# Substitutions at a nanobody interface with a NIPSNAP domain-containing protein

## Sequences and site

The target was a NIPSNAP domain-containing protein from Alphaproteobacteria, possibly one domain of a longer chain. The binder was a nanobody of 116 residues, numbered sequentially along the chain rather than by an antibody scheme.

Target sequence: MIIDHRTYYTKAARTGDFLSLWERMALPYQMKYLEDFIGMFTCDVGDLSQIVHLWRYENQGERERRRTEMYQDPGWLQYIEELKASELLVKMENKILKPVSFSPMQ

Starting binder sequence: QVQLQESGGGLVQPGGSLRLSCAASGDVSSILMMGWYRQSPGKQRELVATISISGSTNHVYSVKGRFTISRENAKNAWYLQMNSLKPEDTGVYYCHAYRARRPGSWGQGTQVTVSS

The two are predicted to dock like this:
């Protein structure tokens, strides 16, 4: 089991606009293709522009297969076009995490 | 578990209208998002529209401006209003409940046929 820990950074005071766009246009395709959504979070202390979302996969091969299928969907491509036009995101990064033996999530 | 039942399909002429209904029962509080899909003969099932639990909607480009997804919270029911129907809209329409960390639930489907 692996977790894709994704961090997006918005322009100042634009996290709500990004969340609205993402819920409307990205979430349908991410649920269709990725399926195992752990959650999405805003940052209350620290860098307030941050939005974190977490996805679980069986392994890296499953992650790559599912994301490749999603990237080919015309609806996902429409989201990407709107995301680019909005200029809401400043930065995106991810981490691929593995559980340690005592983690309750295995 | 979530059980879904579609209704409202039928035969219409081009330019006509239909309203599809999807009634949900069971663990309805677990639903994050509802979607309508359609399957044309010989093709894969494709997404048509979604509505999130917050009421945010998405419609695919081919139906935008013609179809409207909506929800009636008091009845645990979702609708797809289909206007200006075209022969290309012919297919079996399914509602689908997206649930976090669980397999989604599908309805049985309802046939929509648009022909002159």
């Amino acid at each position: 089991m692996i977790i894709d820990h994704r961090t997006y950074y918005t322009k100042a005071a634009r996290t709500g606009d990004f969340l609205s766009l993402w819920e409307r246009m990205a979430l349908p395709y991410q649920m269709k293709y990725l399926e195992d959504f752990i959650g999405m979070f805003t940052c209350d202390v620290g860098d307030l522009s941050q939005i974190v979302h977490l996805w679980r996969y069986e392994n890296q091969g499953e992650r790559e297969r599912r994301r490749t299928e999603m990237y080919q969907d015309p609806g996902w491509l429409q989201y990407i076009e709107e995301l680019k036009a909005s200029e809401l995101l400043v930065k995106m990064e991810n981490k691929i995490l593995k559980p340690v033996s005592f983690s309750p999530m295995q | 578990q979530v059980q879904l039942q579609e209704s409202g399909g039928g035969l219409v002429q081009p330019g006509g209208s239909l309203r599809l209904s999807c009634a949900a029962s069971g663990d309805v509080s677990s639903i994050l998002m509802m979607g309508w899909y359609r399957q044309s003969p010989g093709k894969q099932r494709e997404l048509v529209a979604t509505i999130s639990i917050s009421g945010s909607t998405n419609h695919v480009y081919s139906v935008k401006g013609r179809f409207t997804i909506s929800r009636e919270n008091a009845k645990n029911a979702w609708y797809l209003q289909m206007n200006s129907l075209k022969p290309e809209d012919t297919g079996v329409y399914y509602c689908h409940a997206y649930r976090a960390r669980r397999p989604g639930s599908w309805g049985q489907g309802t046939q929509v046929t648009v022909s002159s």

All structures and all effects on binding reported here were computed by models; none was measured in an experiment.

In the starting model, the nanobody sat against a helical stretch of the target running from E23 to M31. Binder M33, in CDR1, packed against target L27, P28 and M31. In CDR2, T50 lay against P28, while S52 and S54 hydrogen-bonded to E23 and S56 rested on that same residue. Framework residue L47 covered target Y29. In CDR3, Y98 packed on M31, and R101 lay near target R56, a residue of like charge. The starting design was the first incumbent.

## 1. M33Y

The M33Y substitution was predicted to leave the binder's hold on the target looser than the incumbent's. M33 had filled a spot in CDR1 against target L27, P28 and M31. The model could not place Y33 with confidence, so its contacts are unknown. A rigid ring may fit this apolar patch less well than methionine's flexible chain. The incumbent was retained.

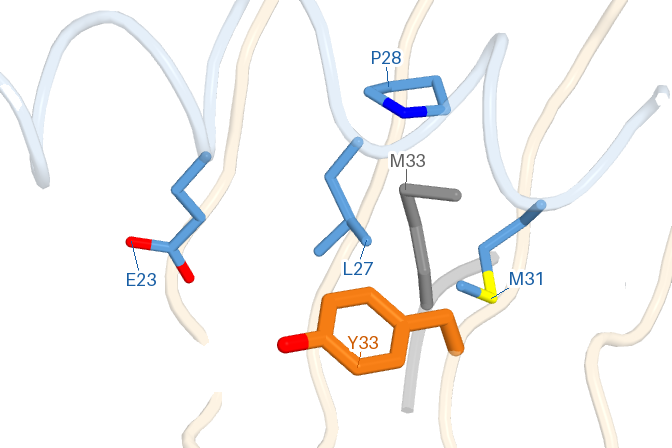
M33Y in the binder (old side chain gray, new one orange), with target residues E23, L27, P28 and M31 in blue. Here and below, any dashes link polar atoms that lie close in one sampled model; a bond that most other predictions lack is treated as absent in the text.

## 2. S52V and S56T

The predicted outcome of S52V with S56T, both in CDR2, was a loss of binding to the target. S52 had hydrogen-bonded to target E23, and S56 had packed on it. Neither replacement settled into a reliable position. Valine cannot hydrogen-bond through its side chain, which probably suited the acidic E23 poorly, but the pair was not separated. The incumbent stood.

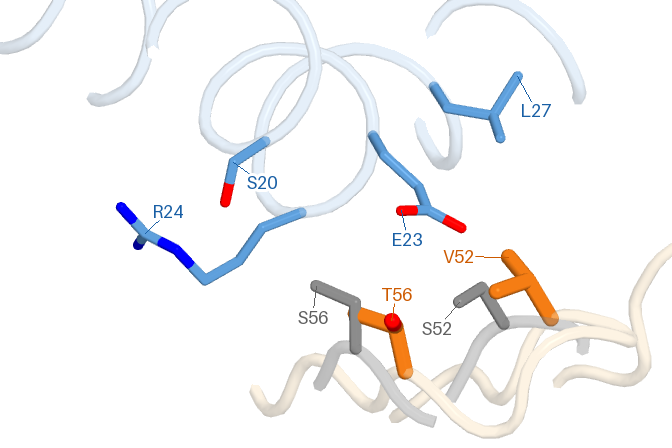
S52V and S56T in the binder, with target residues S20, E23, R24 and L27.

## 3. M33F and Y98W

For M33F combined with Y98W, the predicted call was binding down. M33 of CDR1 had packed on target L27, P28 and M31, and Y98 of CDR3 on M31. The model gave no dependable arrangement for F33 or W98. Added aromatic bulk may have crowded the shared surface around M31, though the variant could not show which substitution mattered. Neither was carried forward.

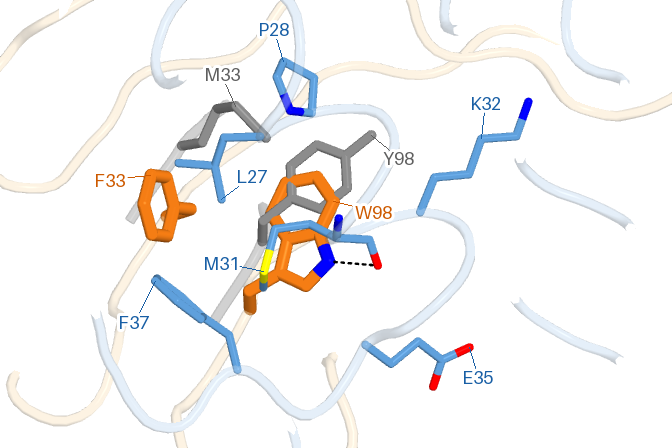
M33F and Y98W in the binder, with target residues L27, P28, M31, K32, E35 and F37.

## 4. T50S and Y98T

T50S together with Y98T was likely a setback, according to the prediction. T50, in CDR2, had touched target P28, and Y98, in CDR3, had covered M31. Both new residues were modelled too uncertainly for their contacts to be read. Each substitution removed apolar surface, a plausible cost beside proline and methionine, but the shares of the two remained unresolved. The incumbent was unchanged.

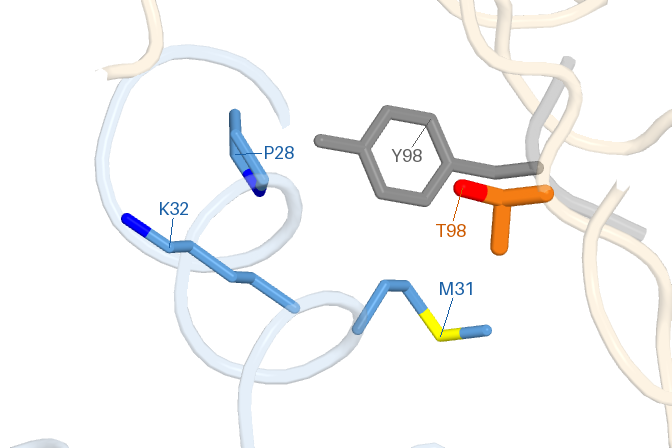
Y98T in the binder, with target residues P28, M31 and K32.

## 5. L32R

A CDR1 substitution, L32R in the binder, was predicted to weaken binding to the target. L32 had only grazed target M31, so little established contact was at stake. The position of R32 was not resolved with confidence. Placing a positive charge beside an apolar methionine was probably unfavorable. The variant was set aside.

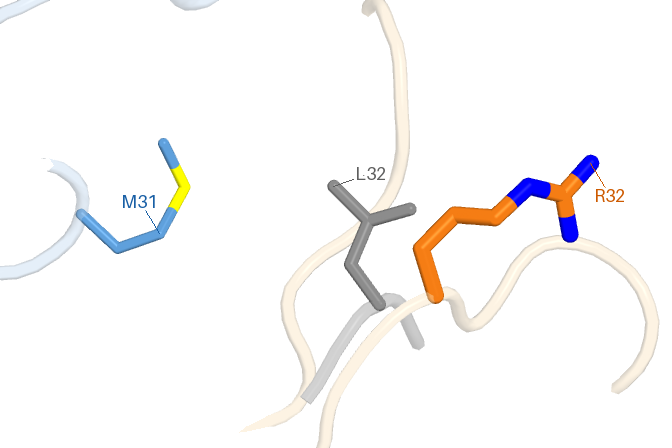
L32R in the binder, with target residue M31.

## 6. M33F

Tested alone, M33F was predicted to leave the binder's grip looser than the incumbent's. The methionine it replaced had lain against target L27, P28 and M31; F33 had no trustworthy placement. Because phenylalanine lacks tyrosine's hydroxyl, polarity alone would not account for the results at this position. The shape of a rigid ring remained the likelier difficulty. The incumbent kept M33.

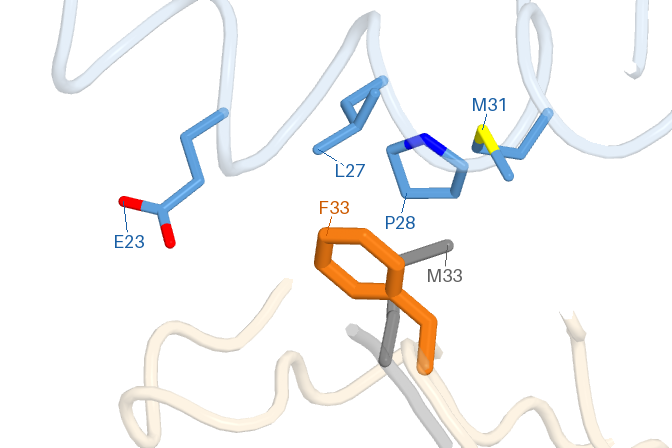
M33F in the binder, with target residues E23, L27, P28 and M31.

## 7. Y98F

The predicted outcome of Y98F was a large gain in binding to the target. This CDR3 substitution removed only a hydroxyl, and F98 still packed on target M31. Elsewhere in the model, binder L32 now packed on M31 and F37, and L47 reached K32. Losing a polar group beside M31 probably suited the apolar surroundings. The variant became the new incumbent.

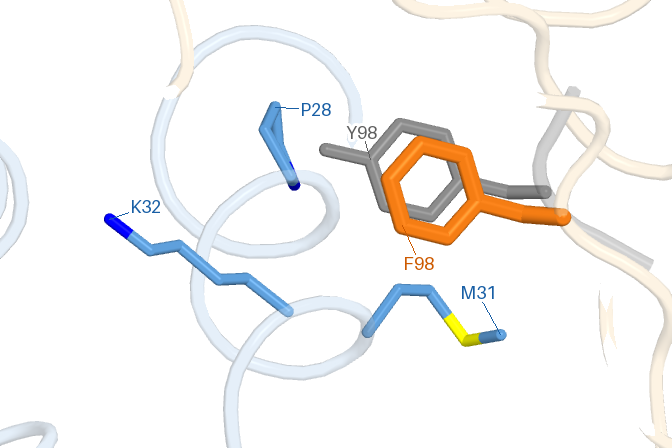
Y98F in the binder, with target residues P28, M31 and K32.

## 8. R101N

For R101N, the predicted call was binding sharply down. In the incumbent, R101 of CDR3 formed a salt bridge with target D36 and packed on I38, despite the like charge of nearby R56. N101 could not be positioned reliably. Asparagine is neutral and shorter, so the loss of charge pairing with D36 offers a reasonable explanation. R101 was kept.

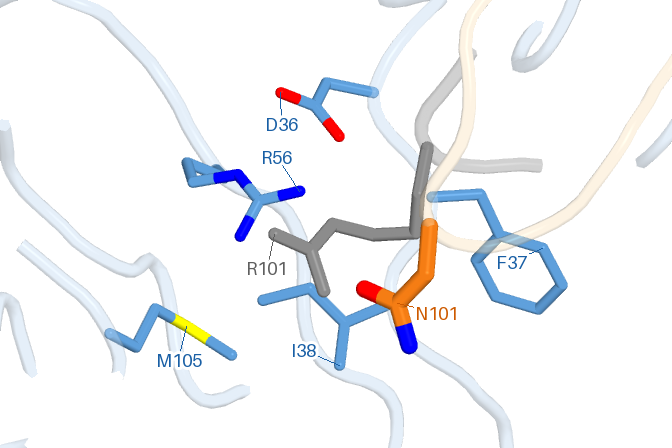
R101N in the binder, with target residues D36, F37, I38, R56 and M105.

## 9. M33W

M33W was likely a severe setback, by the model's estimate. The incumbent's M33 still packed on target L27, P28 and M31 from CDR1, whereas W33 had no well-defined pose. Tryptophan is larger and more rigid than methionine, and the space here may not accommodate it. The incumbent was not replaced.

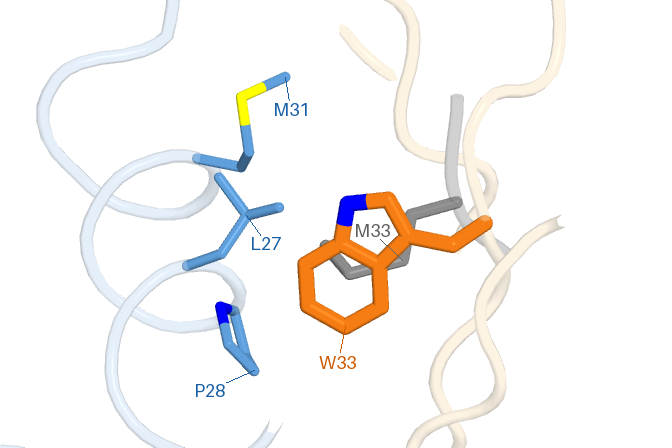
M33W in the binder, with target residues L27, P28 and M31.

## 10. S52N and F98N

Two substitutions in the binder, S52N in CDR2 and F98N in CDR3, were together predicted to weaken binding to the target greatly. S52 had hydrogen-bonded to target E23 and packed on it; F98 had packed on M31. The model was unsure where either asparagine lay. A polar amide is a poor substitute for an aromatic ring against methionine, but the effect of S52N could not be isolated. Neither was kept.

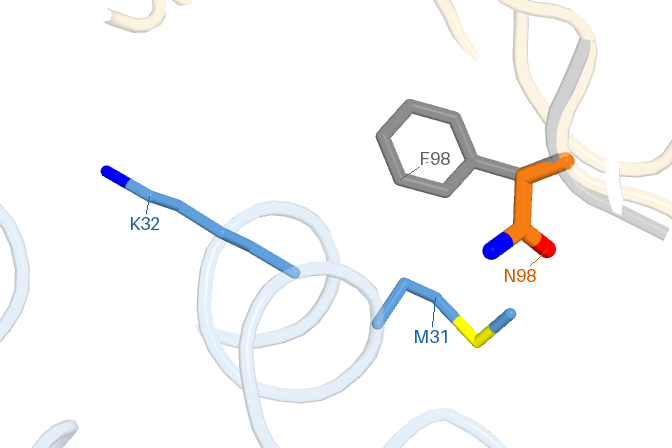
F98N in the binder, laid onto the earlier design's pose, with target residues M31 and K32.

## 11. S52Q

The S52Q substitution was predicted to leave the hold on the target far looser than the incumbent's. Serine at this CDR2 position had both hydrogen-bonded to and packed on target E23. No firm contacts could be assigned to Q52. Glutamine can also hydrogen-bond, so its greater length may have been the problem. S52 remained in the incumbent.

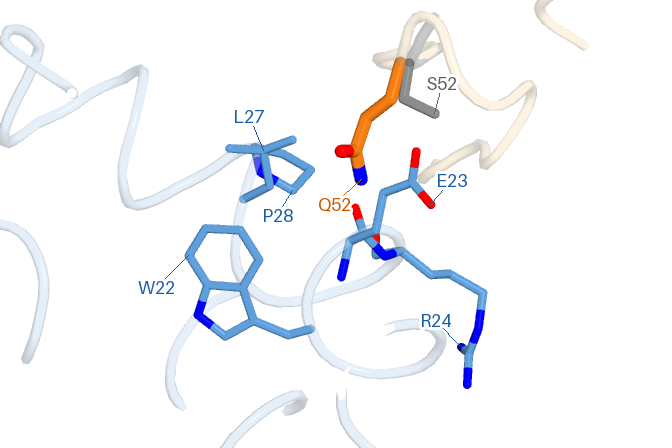
S52Q in the binder, laid onto the earlier design's pose, with target residues W22, E23, R24, L27 and P28.

## 12. L32I and S52T

The predicted outcome of L32I with S52T was a gain in binding to the target. In CDR1, I32 kept the packing of L32 on target M31 and F37. In CDR2, T52 kept both the hydrogen bond to E23 and the packing against it. Both replacements preserved the chemistry already present, but the unchanged contacts did not explain the improvement, nor could it be assigned to either substitution. Both entered the new incumbent.

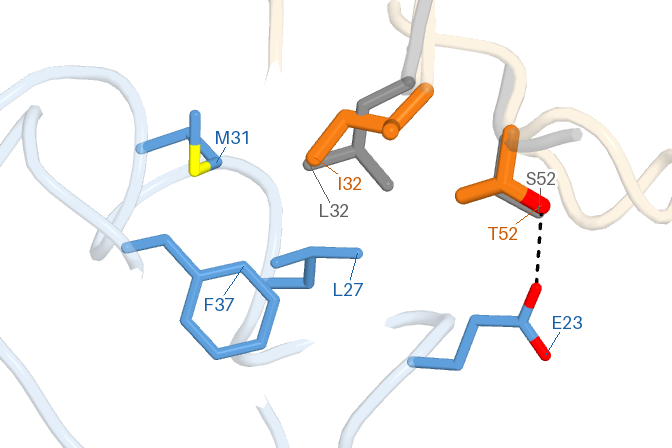
L32I and S52T in the binder, with target residues E23, L27, M31 and F37.

## 13. S54L

For S54L, the predicted call was binding strongly down. S54, in CDR2, had hydrogen-bonded to target E23. L54 still touched E23, but only by packing. An apolar side chain cannot satisfy a carboxylate as a hydroxyl can, which probably accounts for the loss. The incumbent retained S54.

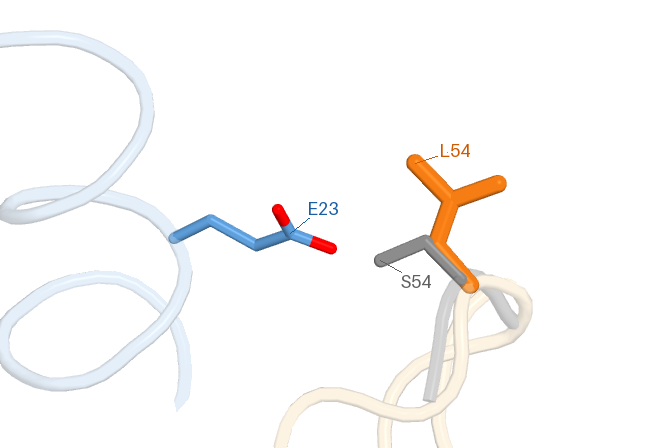
S54L in the binder, with target residue E23.

## 14. T50D and S54E

T50D with S54E was likely a major setback, as modelled. Within CDR2, T50 had packed on target P28 and S54 had hydrogen-bonded to E23. Neither acidic replacement had a confident position. Added negative charge near E23 would be expected to repel it, though the two substitutions were not tested apart. The incumbent was unaltered.

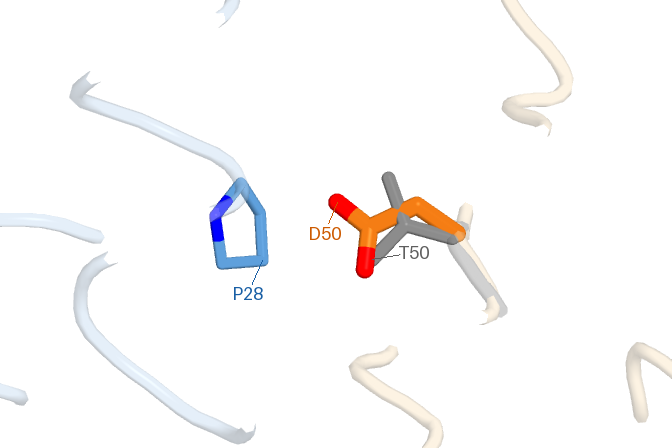
T50D in the binder, laid onto the earlier design's pose, with target residue P28.

## 15. M33L and F98Y

Substitutions in CDR1 and CDR3 of the binder, M33L and F98Y, were jointly predicted to weaken binding to the target by a wide margin. L33 kept target P28 and M31 but lost L27, while Y98 packed on M31 and K32. Elsewhere, L47 lost K32, and N58 lost its packing on P28 and its hydrogen bond to the backbone of R24. Leucine's shorter side chain and the restored hydroxyl may both have contributed. Neither was adopted.

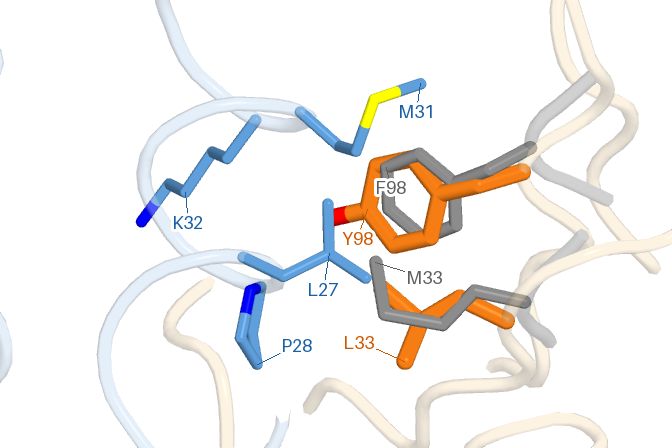
M33L and F98Y in the binder, with target residues L27, P28, M31 and K32.

## 16. F98T

F98T was predicted to leave the binder's hold far looser than the incumbent's. T98 still packed on target M31, and S56 gained contact with R24. However, L47 lost K32, and N58 lost both its packing on P28 and its hydrogen bond to Y29. Threonine offers much less apolar surface than phenylalanine, a likely weakness beside M31. F98 stayed.

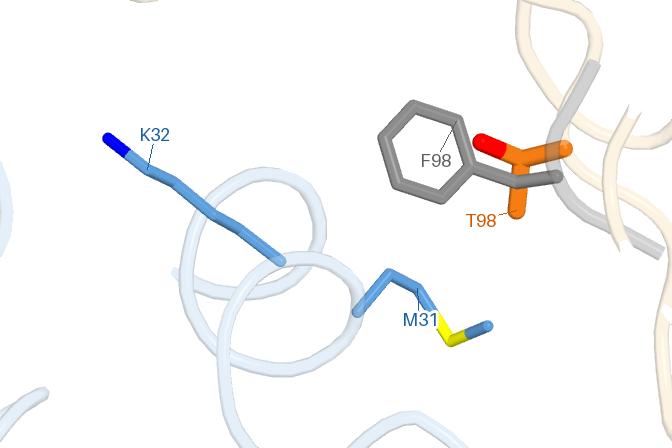
F98T in the binder, with target residues M31 and K32.

## 17. S56G and N58Q

The predicted outcome of S56G with N58Q, both in CDR2, was a large loss of binding to the target. S56 had packed on target E23; G56 made no steady contact. N58 had packed on P28 and hydrogen-bonded to Y29 and the backbone of R24, whereas Q58 only packed on R24 and M25. L47 also lost K32. The missing polar contacts fit the decline, but the pair left the blame undivided. The incumbent was kept.

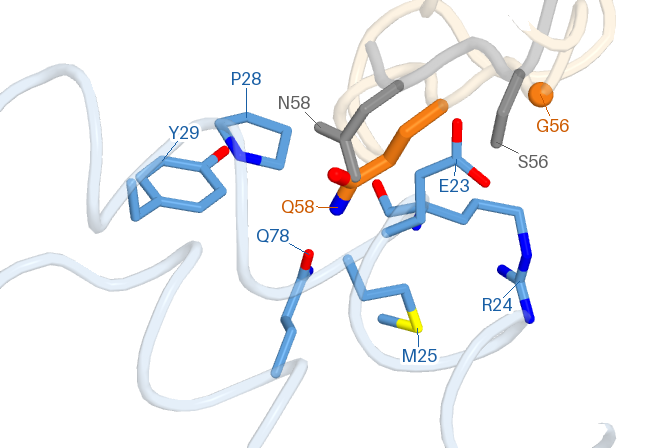
S56G and N58Q in the binder, with target residues E23, R24, M25, P28, Y29 and Q78.

## 18. I32M and S56A

For I32M combined with S56A, the predicted call was binding up. M32, in CDR1, kept target M31 and F37 and added L27. A56, in CDR2, kept E23 and added R24, while R101 gained F37. Against this, N58 lost its packing on P28 and its hydrogen bonds to Y29 and the backbone of R24. Methionine's longer apolar side chain may have helped, but the gain belonged to the pair. Both were carried forward in the new incumbent.

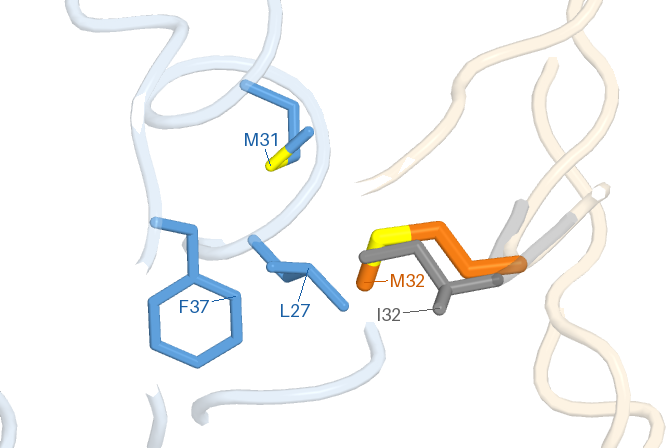
I32M in the binder, with target residues L27, M31 and F37.

## 19. F98L

F98L was likely a serious setback, according to the model. L98 still packed on target M31 from CDR3, but R101 lost its contact with F37. Leucine is apolar yet lacks a ring, suggesting that aromatic surface mattered at this position. The incumbent was retained.

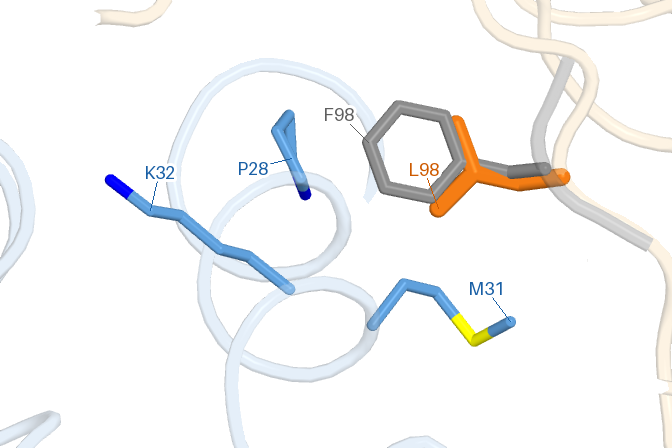
F98L in the binder, with target residues P28, M31 and K32.

## Final design

The best design overall was the variant carrying L32M, S52T, S56A and Y98F relative to the start. Its binding was predicted to be far better than the starting design's, and its interface was modelled with confidence.

Final binder sequence: QVQLQESGGGLVQPGGSLRLSCAASGDVSSIMMMGWYRQSPGKQRELVATITISGATNHVYSVKGRFTISRENAKNAWYLQMNSLKPEDTGVYYCHAFRARRPGSWGQGTQVTVSS

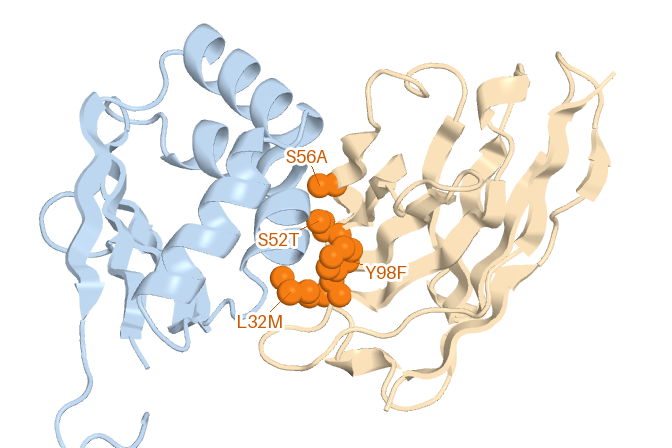
The whole final complex, with the target in pale blue, the binder in pale orange and the side chains that differ from the start as orange spheres.

## What this target wants from a binder

The predictions favored an apolar center flanked by polar and charged contacts. At binder position 98, phenylalanine was preferred against target M31: removing tyrosine's hydroxyl alone brought a large predicted gain, while threonine and leucine each failed alone. Tryptophan and asparagine were tried only in losing pairs. At position 33, methionine was best kept; all three aromatic replacements lost when tested alone, and leucine lost alongside F98Y. Position 32 appeared to favor an apolar side chain facing M31 and F37, and arginine was disfavored, but isoleucine and methionine advanced only with partners.

Around target E23, the predictions favored small hydroxyl side chains at positions 52 and 54. Threonine at 52 was accepted in a winning pair, glutamine failed alone, and leucine at 54 failed alone. Acidic residues are best avoided here, although that advice rests on charge and one paired variant. Alanine at 56 was tolerated in a winning pair. T50 against P28 and N58 near R24 are sensible to keep, but neither was tested in isolation. R101 should be preserved for its modelled salt bridge with D36, since asparagine there brought a large predicted loss.